Q: The target is phosphoribosylpyrophosphate synthetase from Mucilaginibacter.

Target sequence: MKSSYHSKTDAIIDLQERGYDHDFILNNECLHCVQQSQLVCPDDFEVTEAYRFDGKKKMCDNYVIYAIRLLNNDIKGILMTPYSTLTKGLSIHLWSKLAAYLK

Starting minibinder: MTKEEKAKEKRLKLRVAFLMINALLYASVFSYNKKTGKYEQAGEPYDEEALREIMAEEKESILEDLGDNPEEYSKEIDEIFENQLKKLKQ

Predicted complex (target, then binder):
């Protein structure tokens, strides 16, 4: 696990080479796995790595890239989300799981 | 770089754009409602014109993140946005 990457692109390329080839989208209670078209509850995944990058415009204050591993199968993937989404409106369980890697 | 290496690099960068666009759309579609204390779906129908304005502004940031020759990705980014917007409306 690297301490940081120079860019989001470098991070995603490296993660993909390490088997993180699925895409996750965040909502207020769960992750959504794009390729499998299914929801992943907080108890069903773990964060293996997290990287924060500076945002440049309004909705892009900061982005966070999470390397996600599902606990029930061999699926690994990437969640990318603006930092502002993490600080507001998530369930306590989901937030506490994702926020632990921001510090 | 060879043509094959350049094409591989382009596909990887478009995955980056795909992830950023989906993150933006989800953040924009679900808005925090202070009255209910919940994230709720934005009104019905979605304010598509507002989403397009936000995307147009963020597209510049996406292109900067992709690095050299950002013009090369502009059309594909537009296509990704339109496809993902259609999926959100379903």
């Amino acid at each position: 696990m690297k301490s940081s990457y120079h860019s989001k692109t470098d991070a995603i390329i490296d993660l993909q080479e390490r088997g993180y080839d699925h895409d996750f989208i965040l909502n207020n209670e769960c992750l959504h796995c794009v390729q499998q078209s299914q929801l992943v509850c907080p108890d069903d995944f773990e964060v293996t790595e997290a990287y924060r990058f500076d945002g440049k415009k309004k909705m892009c204050d900061n982005y966070v890239i999470y390397a996600i591993r599902l606990l029930n199968n061999d699926i690994k993937g990437i969640l990318m989300t603006p930092y502002s989404t993490l600080t507001k409106g998530l369930s306590i369980h989901l937030w506490s799981k994702l926020a632990a890697y921001l510090k | 770089m060879t043509k094959e290496e350049k094409a591989k690099e382009k596909r990887l960068k478009l995955r980056v754009a795909f992830l950023m666009i989906n993150a933006l759309l989800y953040a924009s579609v679900f808005s925090y409602n202070k009255k209910t204390g919940k994230y709720e779906q934005a009104g019905e129908p979605y304010d598509e014109e507002a989403l397009r304005e936000i995307m147009a502004e963020e597209k510049e940031s996406i292109l900067e993140d992709l690095g050299d020759n950002p013009e090369e990705y502009s059309k594909e980014i537009d296509e990704i946005f339109e496809n993902q917007l259609k999926k959100l409306k379903q």

A: Every structure and effect on binding here comes from computation, not experiment.

Q: How do N22T in helix 1 and S61L in helix 2 alter the way the binder recognises the target?

A: Predicted recognition is essentially unchanged, so the starting design remains the incumbent. Thr22 rests against the target's Ile25 as asparagine did, and position 61 makes no lasting contact either way.

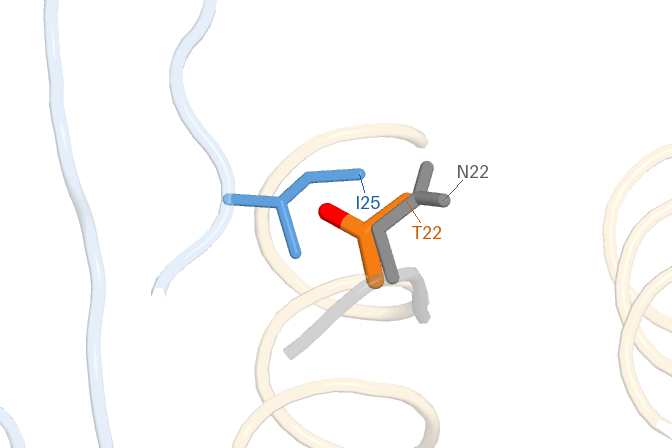
N22T beside target Ile25, with the old side chain gray, the new one orange and the target blue. Dashes in these pictures mark polar contacts in a single prediction; only those that persist from model to model count as bonds in the text.

Q: In which direction do F18K in helix 1, and I54W and E58Y in helix 2, push binding?

A: Upward, in the prediction, making this candidate the incumbent. The pose shifts, and Tyr58 packs against and hydrogen-bonds to target Tyr63, which glutamate only grazed. That may outweigh losing Phe18's contact with target Asp23. Neither Lys18 nor Trp54 steadily touches the target.

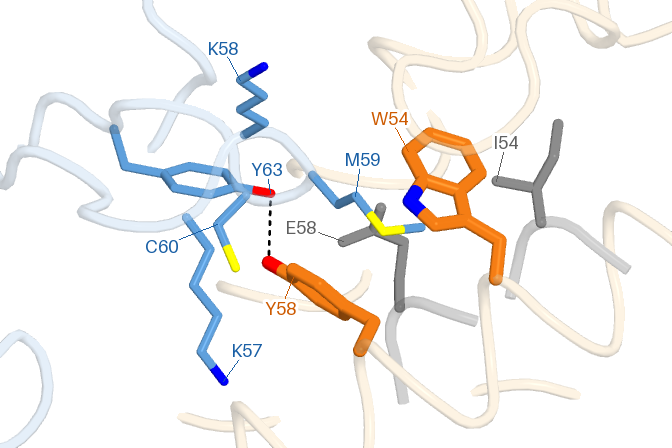
E58Y and I54W, with target Lys57, Lys58, Met59, Cys60 and Tyr63.

Q: Is binding enhanced by the loop swap K34R together with E57Q in helix 2?

A: No, predicted binding is diminished. Arg34 gains a salt bridge to target Glu29, and Gln57 settles against target Met59, previously just brushed. The binder's Lys13 loses target Thr9, but the contacts do not clearly explain the decline.

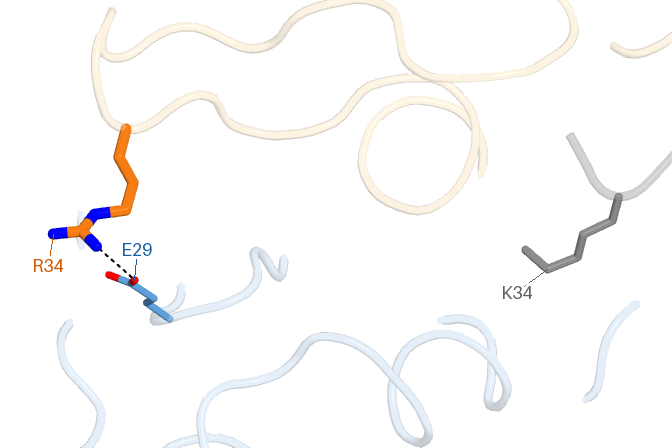
K34R near target Glu29, with the old binder laid onto the new pose.

Q: What do K13E and R15E, both in helix 1, do to recognition?

A: It worsens sharply in the model, leaving no reliable pose. Lys13 lay against target Thr9, while Arg15 formed a salt bridge with target Asp23 and hydrogen bonds to the target's Gln16 and the backbone of Tyr20 and His22. Glutamate cannot donate those bonds and probably repels the aspartate.

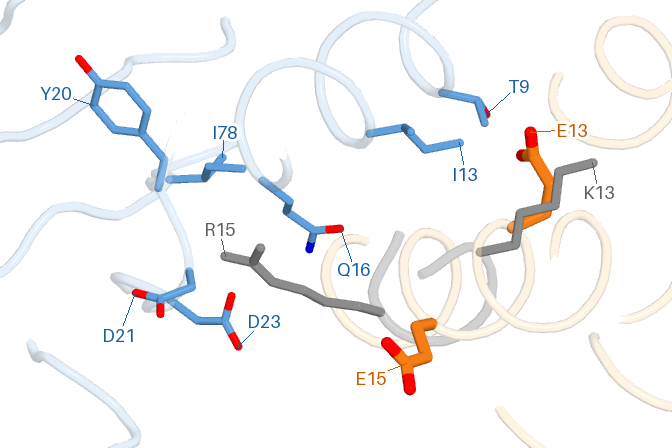
R15E and K13E, with target Thr9, Gln16, Tyr20 and Asp23.

Q: Which way does binding move with L24I in helix 1, K34N in the loop and L66Q in helix 2?

A: Downward, by prediction. Positions 24 and 34 have no stable target contact before or after, and Gln66 loses leucine's faint touch on target Thr9. The binder's Tyr58 gains target Cys60. Such small differences leave the drop unexplained.

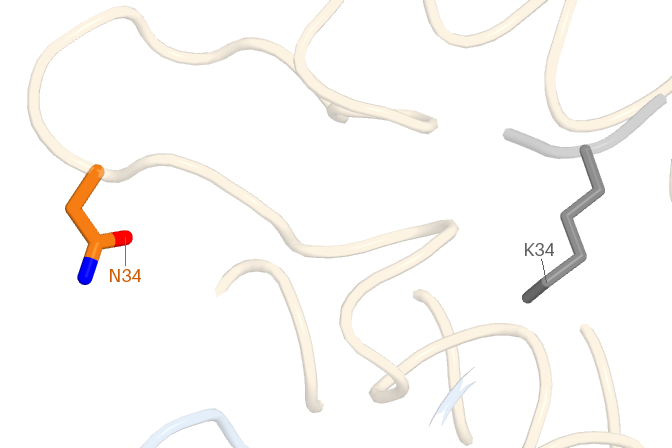
K34N, with the old binder overlaid on the new pose and no target residue close enough to draw.

Q: Do the helix 1 swaps K18F, L24Y and Y26A enhance binding?

A: No, computed binding is diminished. Phe18 gains the target's Asp23 and Val34, and Tyr24 its Tyr63 and Pro82. However, Ala26 gives up target Ile25, and in the shifted pose the binder's Lys13 and Asp65 lose contacts around target Lys8 and Thr9. New packing in one place seems to cost contacts in another.

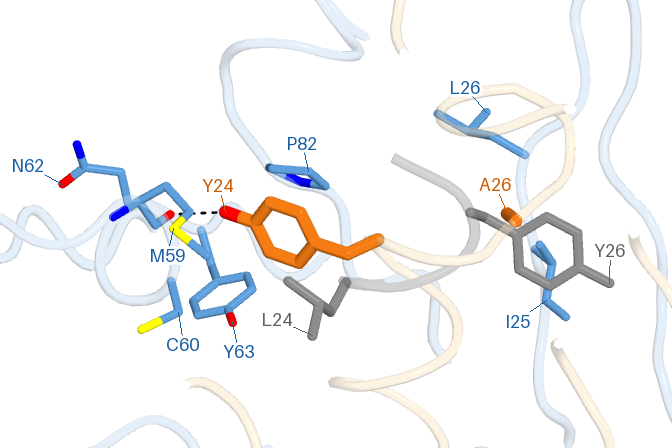
L24Y and Y26A, with target Ile25, Leu26, Tyr63 and Pro82.

Q: How do L12V and L19Y in helix 1 alter recognition?

A: Predicted recognition is far worse, and the binder cannot be placed with confidence. Leu12 covered target Ile13 and Gln16, while Leu19 nestled among target Ile12, Asp23 and Ile78. Tyrosine may be too bulky for that mostly hydrophobic spot, and valine offers less reach.

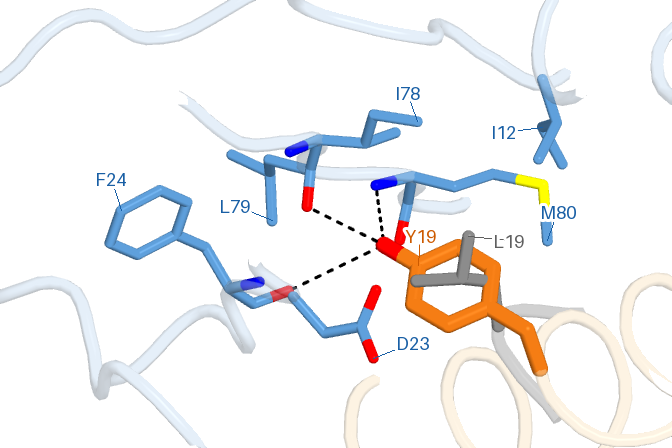
L19Y among target Ile12, Asp23, Ile78 and Met80.

Q: Where do R15V, N22H and L24F, all in helix 1, push binding?

A: Steeply downward in the prediction, with no dependable pose. Asn22 only skimmed target Ile25 and Leu24 had no steady partner, so the likeliest cause is losing Arg15, whose polar network valine cannot reproduce.

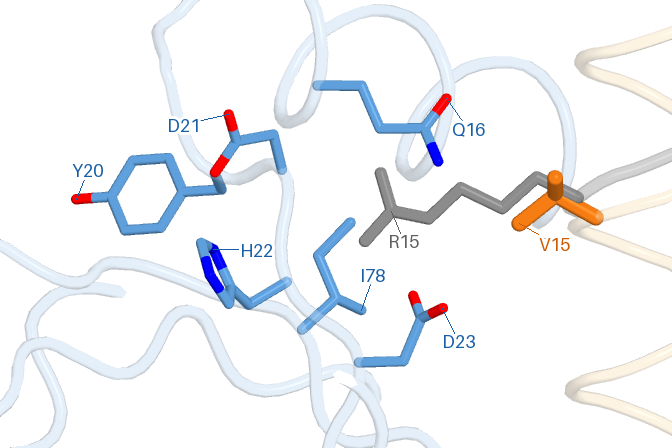
R15V, with target Gln16, Tyr20, Asp21, His22 and Asp23.

Q: Is binding enhanced by L12K combined with the reversions K18F and Y58E?

A: Yes, predicted binding is enhanced, and this candidate becomes the incumbent. Lys12 keeps leucine's packing on target Ile13 and Gln16, adding a backbone hydrogen bond to the latter and a salt bridge to target Glu17. Its long carbon chain and charged tip appear to suit this mixed surface. The pose shifts, Phe18 gains target Asp23, Ile25 and Val34, and Glu58 lets go of target Tyr63.

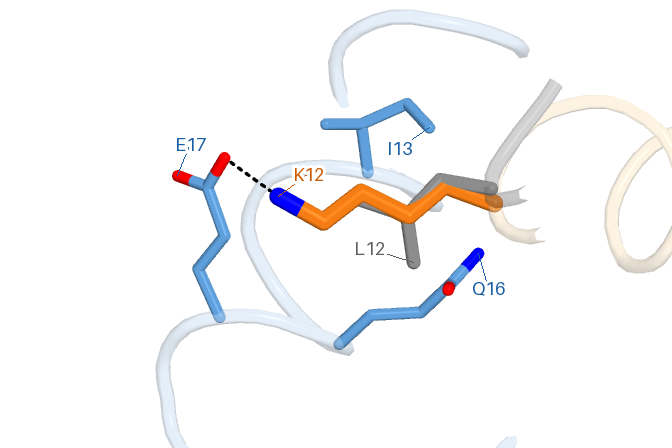
L12K beside target Ile13, Gln16 and Glu17.

Q: How does recognition respond to R15L and L66S, with Q41F in strand 2?

A: It worsens greatly in the model, and no trustworthy pose emerges. Gln41 and Leu66 only brushed target Met59 and Thr9, respectively. Suspicion again falls on removing Arg15, since leucine cannot pair with target Asp23.

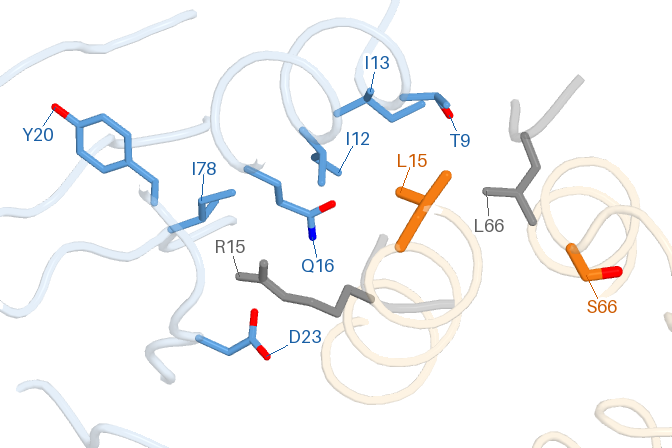
R15L and L66S, with target Thr9, Gln16, Tyr20 and Asp23.

Q: In which direction do L24Y and Y26A push binding on this incumbent?

A: Far downward, as computed. Tyr24 finds no stable partner where leucine grazed target Tyr63. Ala26 gives up tyrosine's packing on target Leu26 and Thr85 and its hydrogen bond to target Asn28. The pose also shifts, bringing the binder's Glu9 near the like-charged target Glu17. Either swap could be responsible.

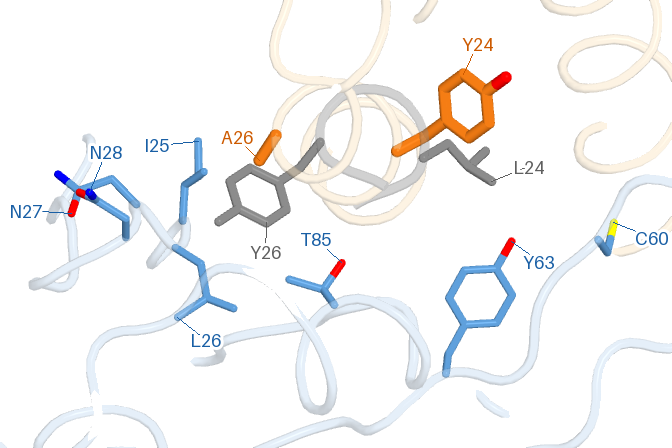
Y26A and L24Y, with target Leu26, Asn28, Tyr63 and Thr85.

Q: Does a candidate with V16L, L19A and M20R in helix 1 bind better?

A: No, it is expected to bind less well, in a different pose. Positions 16 and 19 lose their hold on the hydrophobic patch around target Ile12, Ile13 and Ile78. Met20 lay against target Lys8 and Met80, whereas Arg20 meets target Val34 and pairs with target Asp23, apparently a poor trade for that packing.

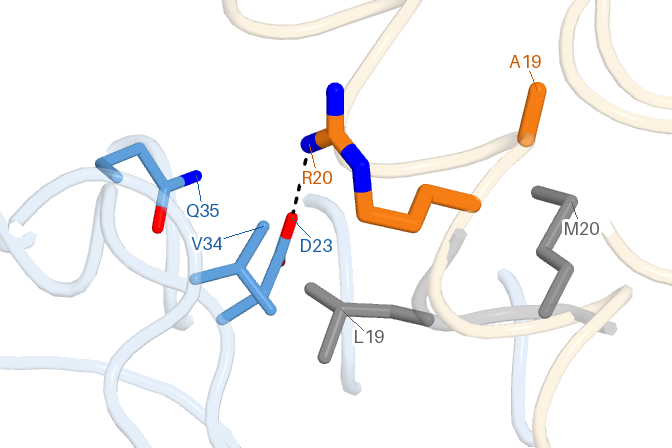
M20R and L19A near target Asp23, Val34 and Gln35, with the old binder laid onto the new pose.

Q: How do K12A and L24K change recognition?

A: Modelled recognition is much worse. Ala12 touches target Ile12 and Ile13 but loses lysine's links to target Gln16 and Glu17, and Lys24 finds no partner. As the pose shifts, the binder's Lys8 picks up target Glu17, but its Val16 loses target Thr9 and Ile13.

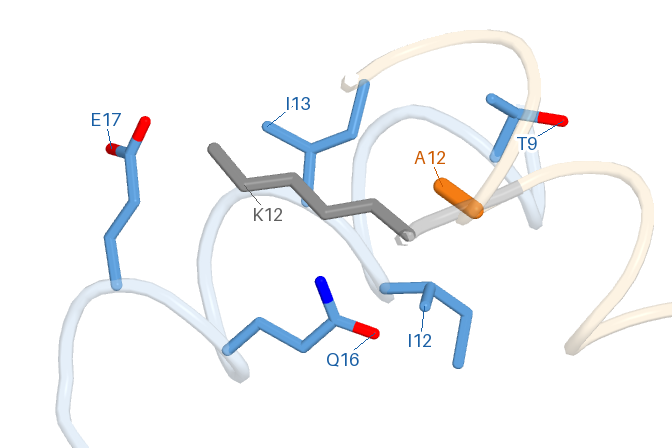
K12A, with target Ile12, Ile13, Gln16 and Glu17.

Q: Which way do K12N, L24Y and S61K send binding?

A: Sharply downward, by prediction. Asn12 hydrogen-bonds to target Gln16 but, shorter and uncharged, loses target Ile13 and Glu17. Tyr24 and Lys61 offer little contact. The pose shifts, and the binder's Asp65 loses hydrogen bonds with target Thr9.

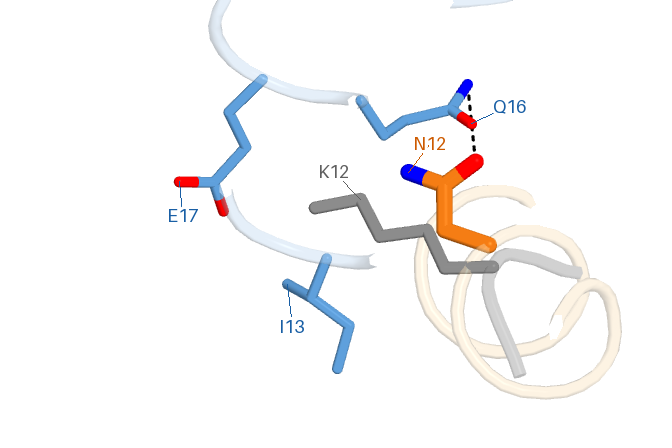
K12N beside target Ile13, Gln16 and Glu17.

Q: Is binding enhanced by L24Y with the loop swap A42P?

A: No, predicted binding is greatly diminished. Tyr24 only skims target Met59 and Tyr63, position 42 stays off the interface, and the binder's Lys12 loses target Gln16. Tyr24 keeps appearing in weaker candidates, so its bulk may disturb how helix 1 sits, though proline could also strain the loop.

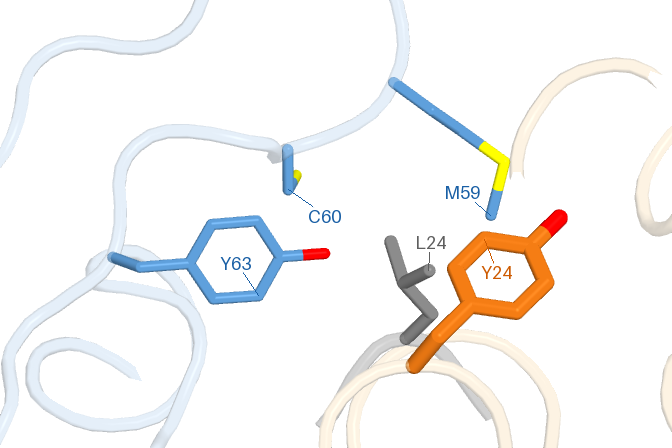
L24Y near target Met59, Cys60 and Tyr63.

Q: How does Y26A, paired with E53K in helix 2, alter recognition?

A: Predicted recognition improves, giving a new incumbent. Ala26 trades tyrosine's contacts with target Leu26, Asn28 and Thr85 for packing against target Pro82. Position 53 has no lasting contact either way, and neither swap can take sole credit. Both earlier Y26A candidates carried L24Y, which may have been their liability.

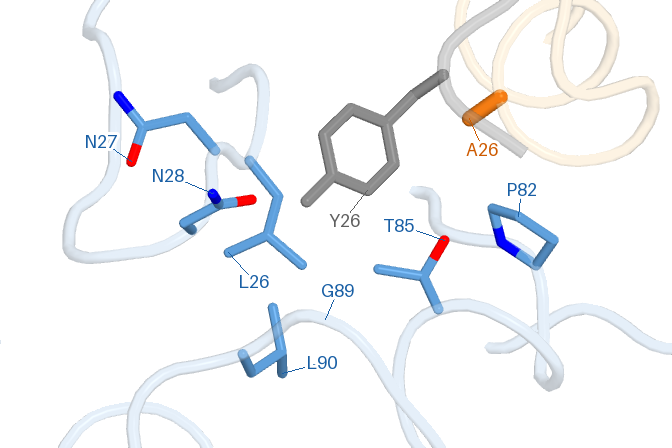
Y26A, with target Leu26, Asn28, Pro82 and Thr85.

Q: In which direction do K12Q and A26L push binding?

A: Downward, in the model. Leu26 still meets target Pro82, and Gln12 keeps target Gln16 but loses target Ile13 and the salt bridge to Glu17. The missing charge plausibly matters, although the binder's Lys13 and Asp65 also lose contacts with target Thr9.

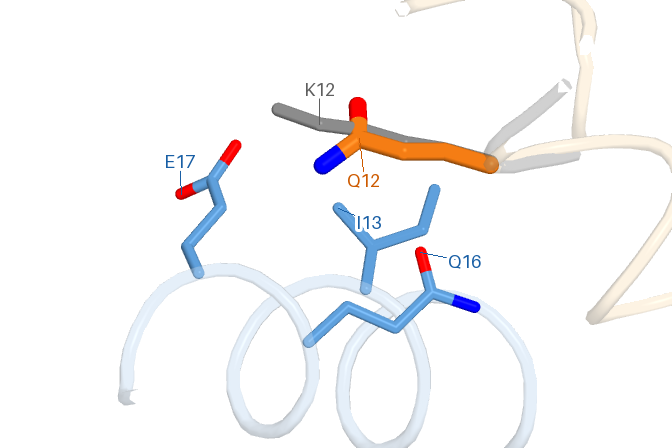
K12Q beside target Ile13, Gln16 and Glu17.

Q: Is binding enhanced by K13R, F18D and L24Q in helix 1?

A: No, computed binding falls steeply. The pose shifts, position 13 moves from target Thr9 to Ile13, and Gln24 just brushes target Asp61. Asp18 loses phenylalanine's packing on target Ile25 and Val34, and its charge may be unwelcome near target Asp23.

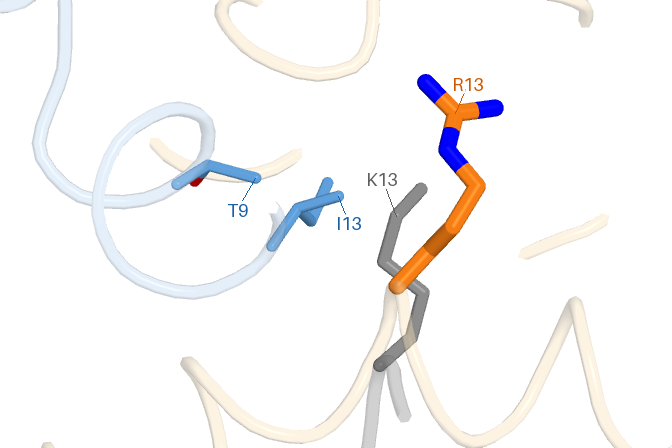
K13R beside target Thr9 and Ile13.

Q: Which candidate is best overall?

A: The incumbent carrying L12K, Y26A, E53K and I54W, which is predicted to bind far better than the start through a confidently modelled interface.

Final sequence: MTKEEKAKEKRKKLRVAFLMINALLAASVFSYNKKTGKYEQAGEPYDEEALRKWMAEEKESILEDLGDNPEEYSKEIDEIFENQLKKLKQ

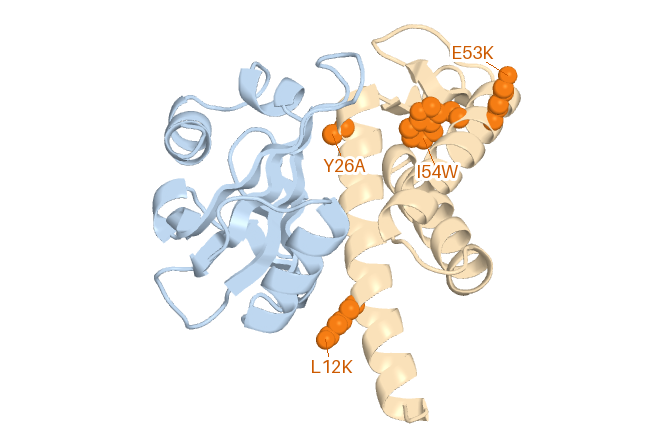
The final complex, with the target pale blue, the binder pale orange and side chains that differ from the start as orange spheres.

Q: What does this target want from a binder?

A: The predictions favor an interface carried by helix 1, though swaps always came in groups, so individual roles are inferred. They favor Arg15 bonding to the target's Asp23 and nearby backbone, and Lys12 spanning its Ile13, Gln16 and Glu17. Hydrophobic Val16, Leu19 and Met20 cover the patch around target Ile12, Ile78 and Met80, while Phe18 covers target Ile25 and Val34. A small Ala26 suffices against target Pro82, and Asp65 in helix 2 holds target Lys8 and Thr9.

They disfavor replacing Arg15, removing Lys12's charge, putting an acid at 18, or making 19 much larger or smaller. Leu24 is also best left alone: it scarcely meets the target, yet every candidate replacing it is predicted to bind worse.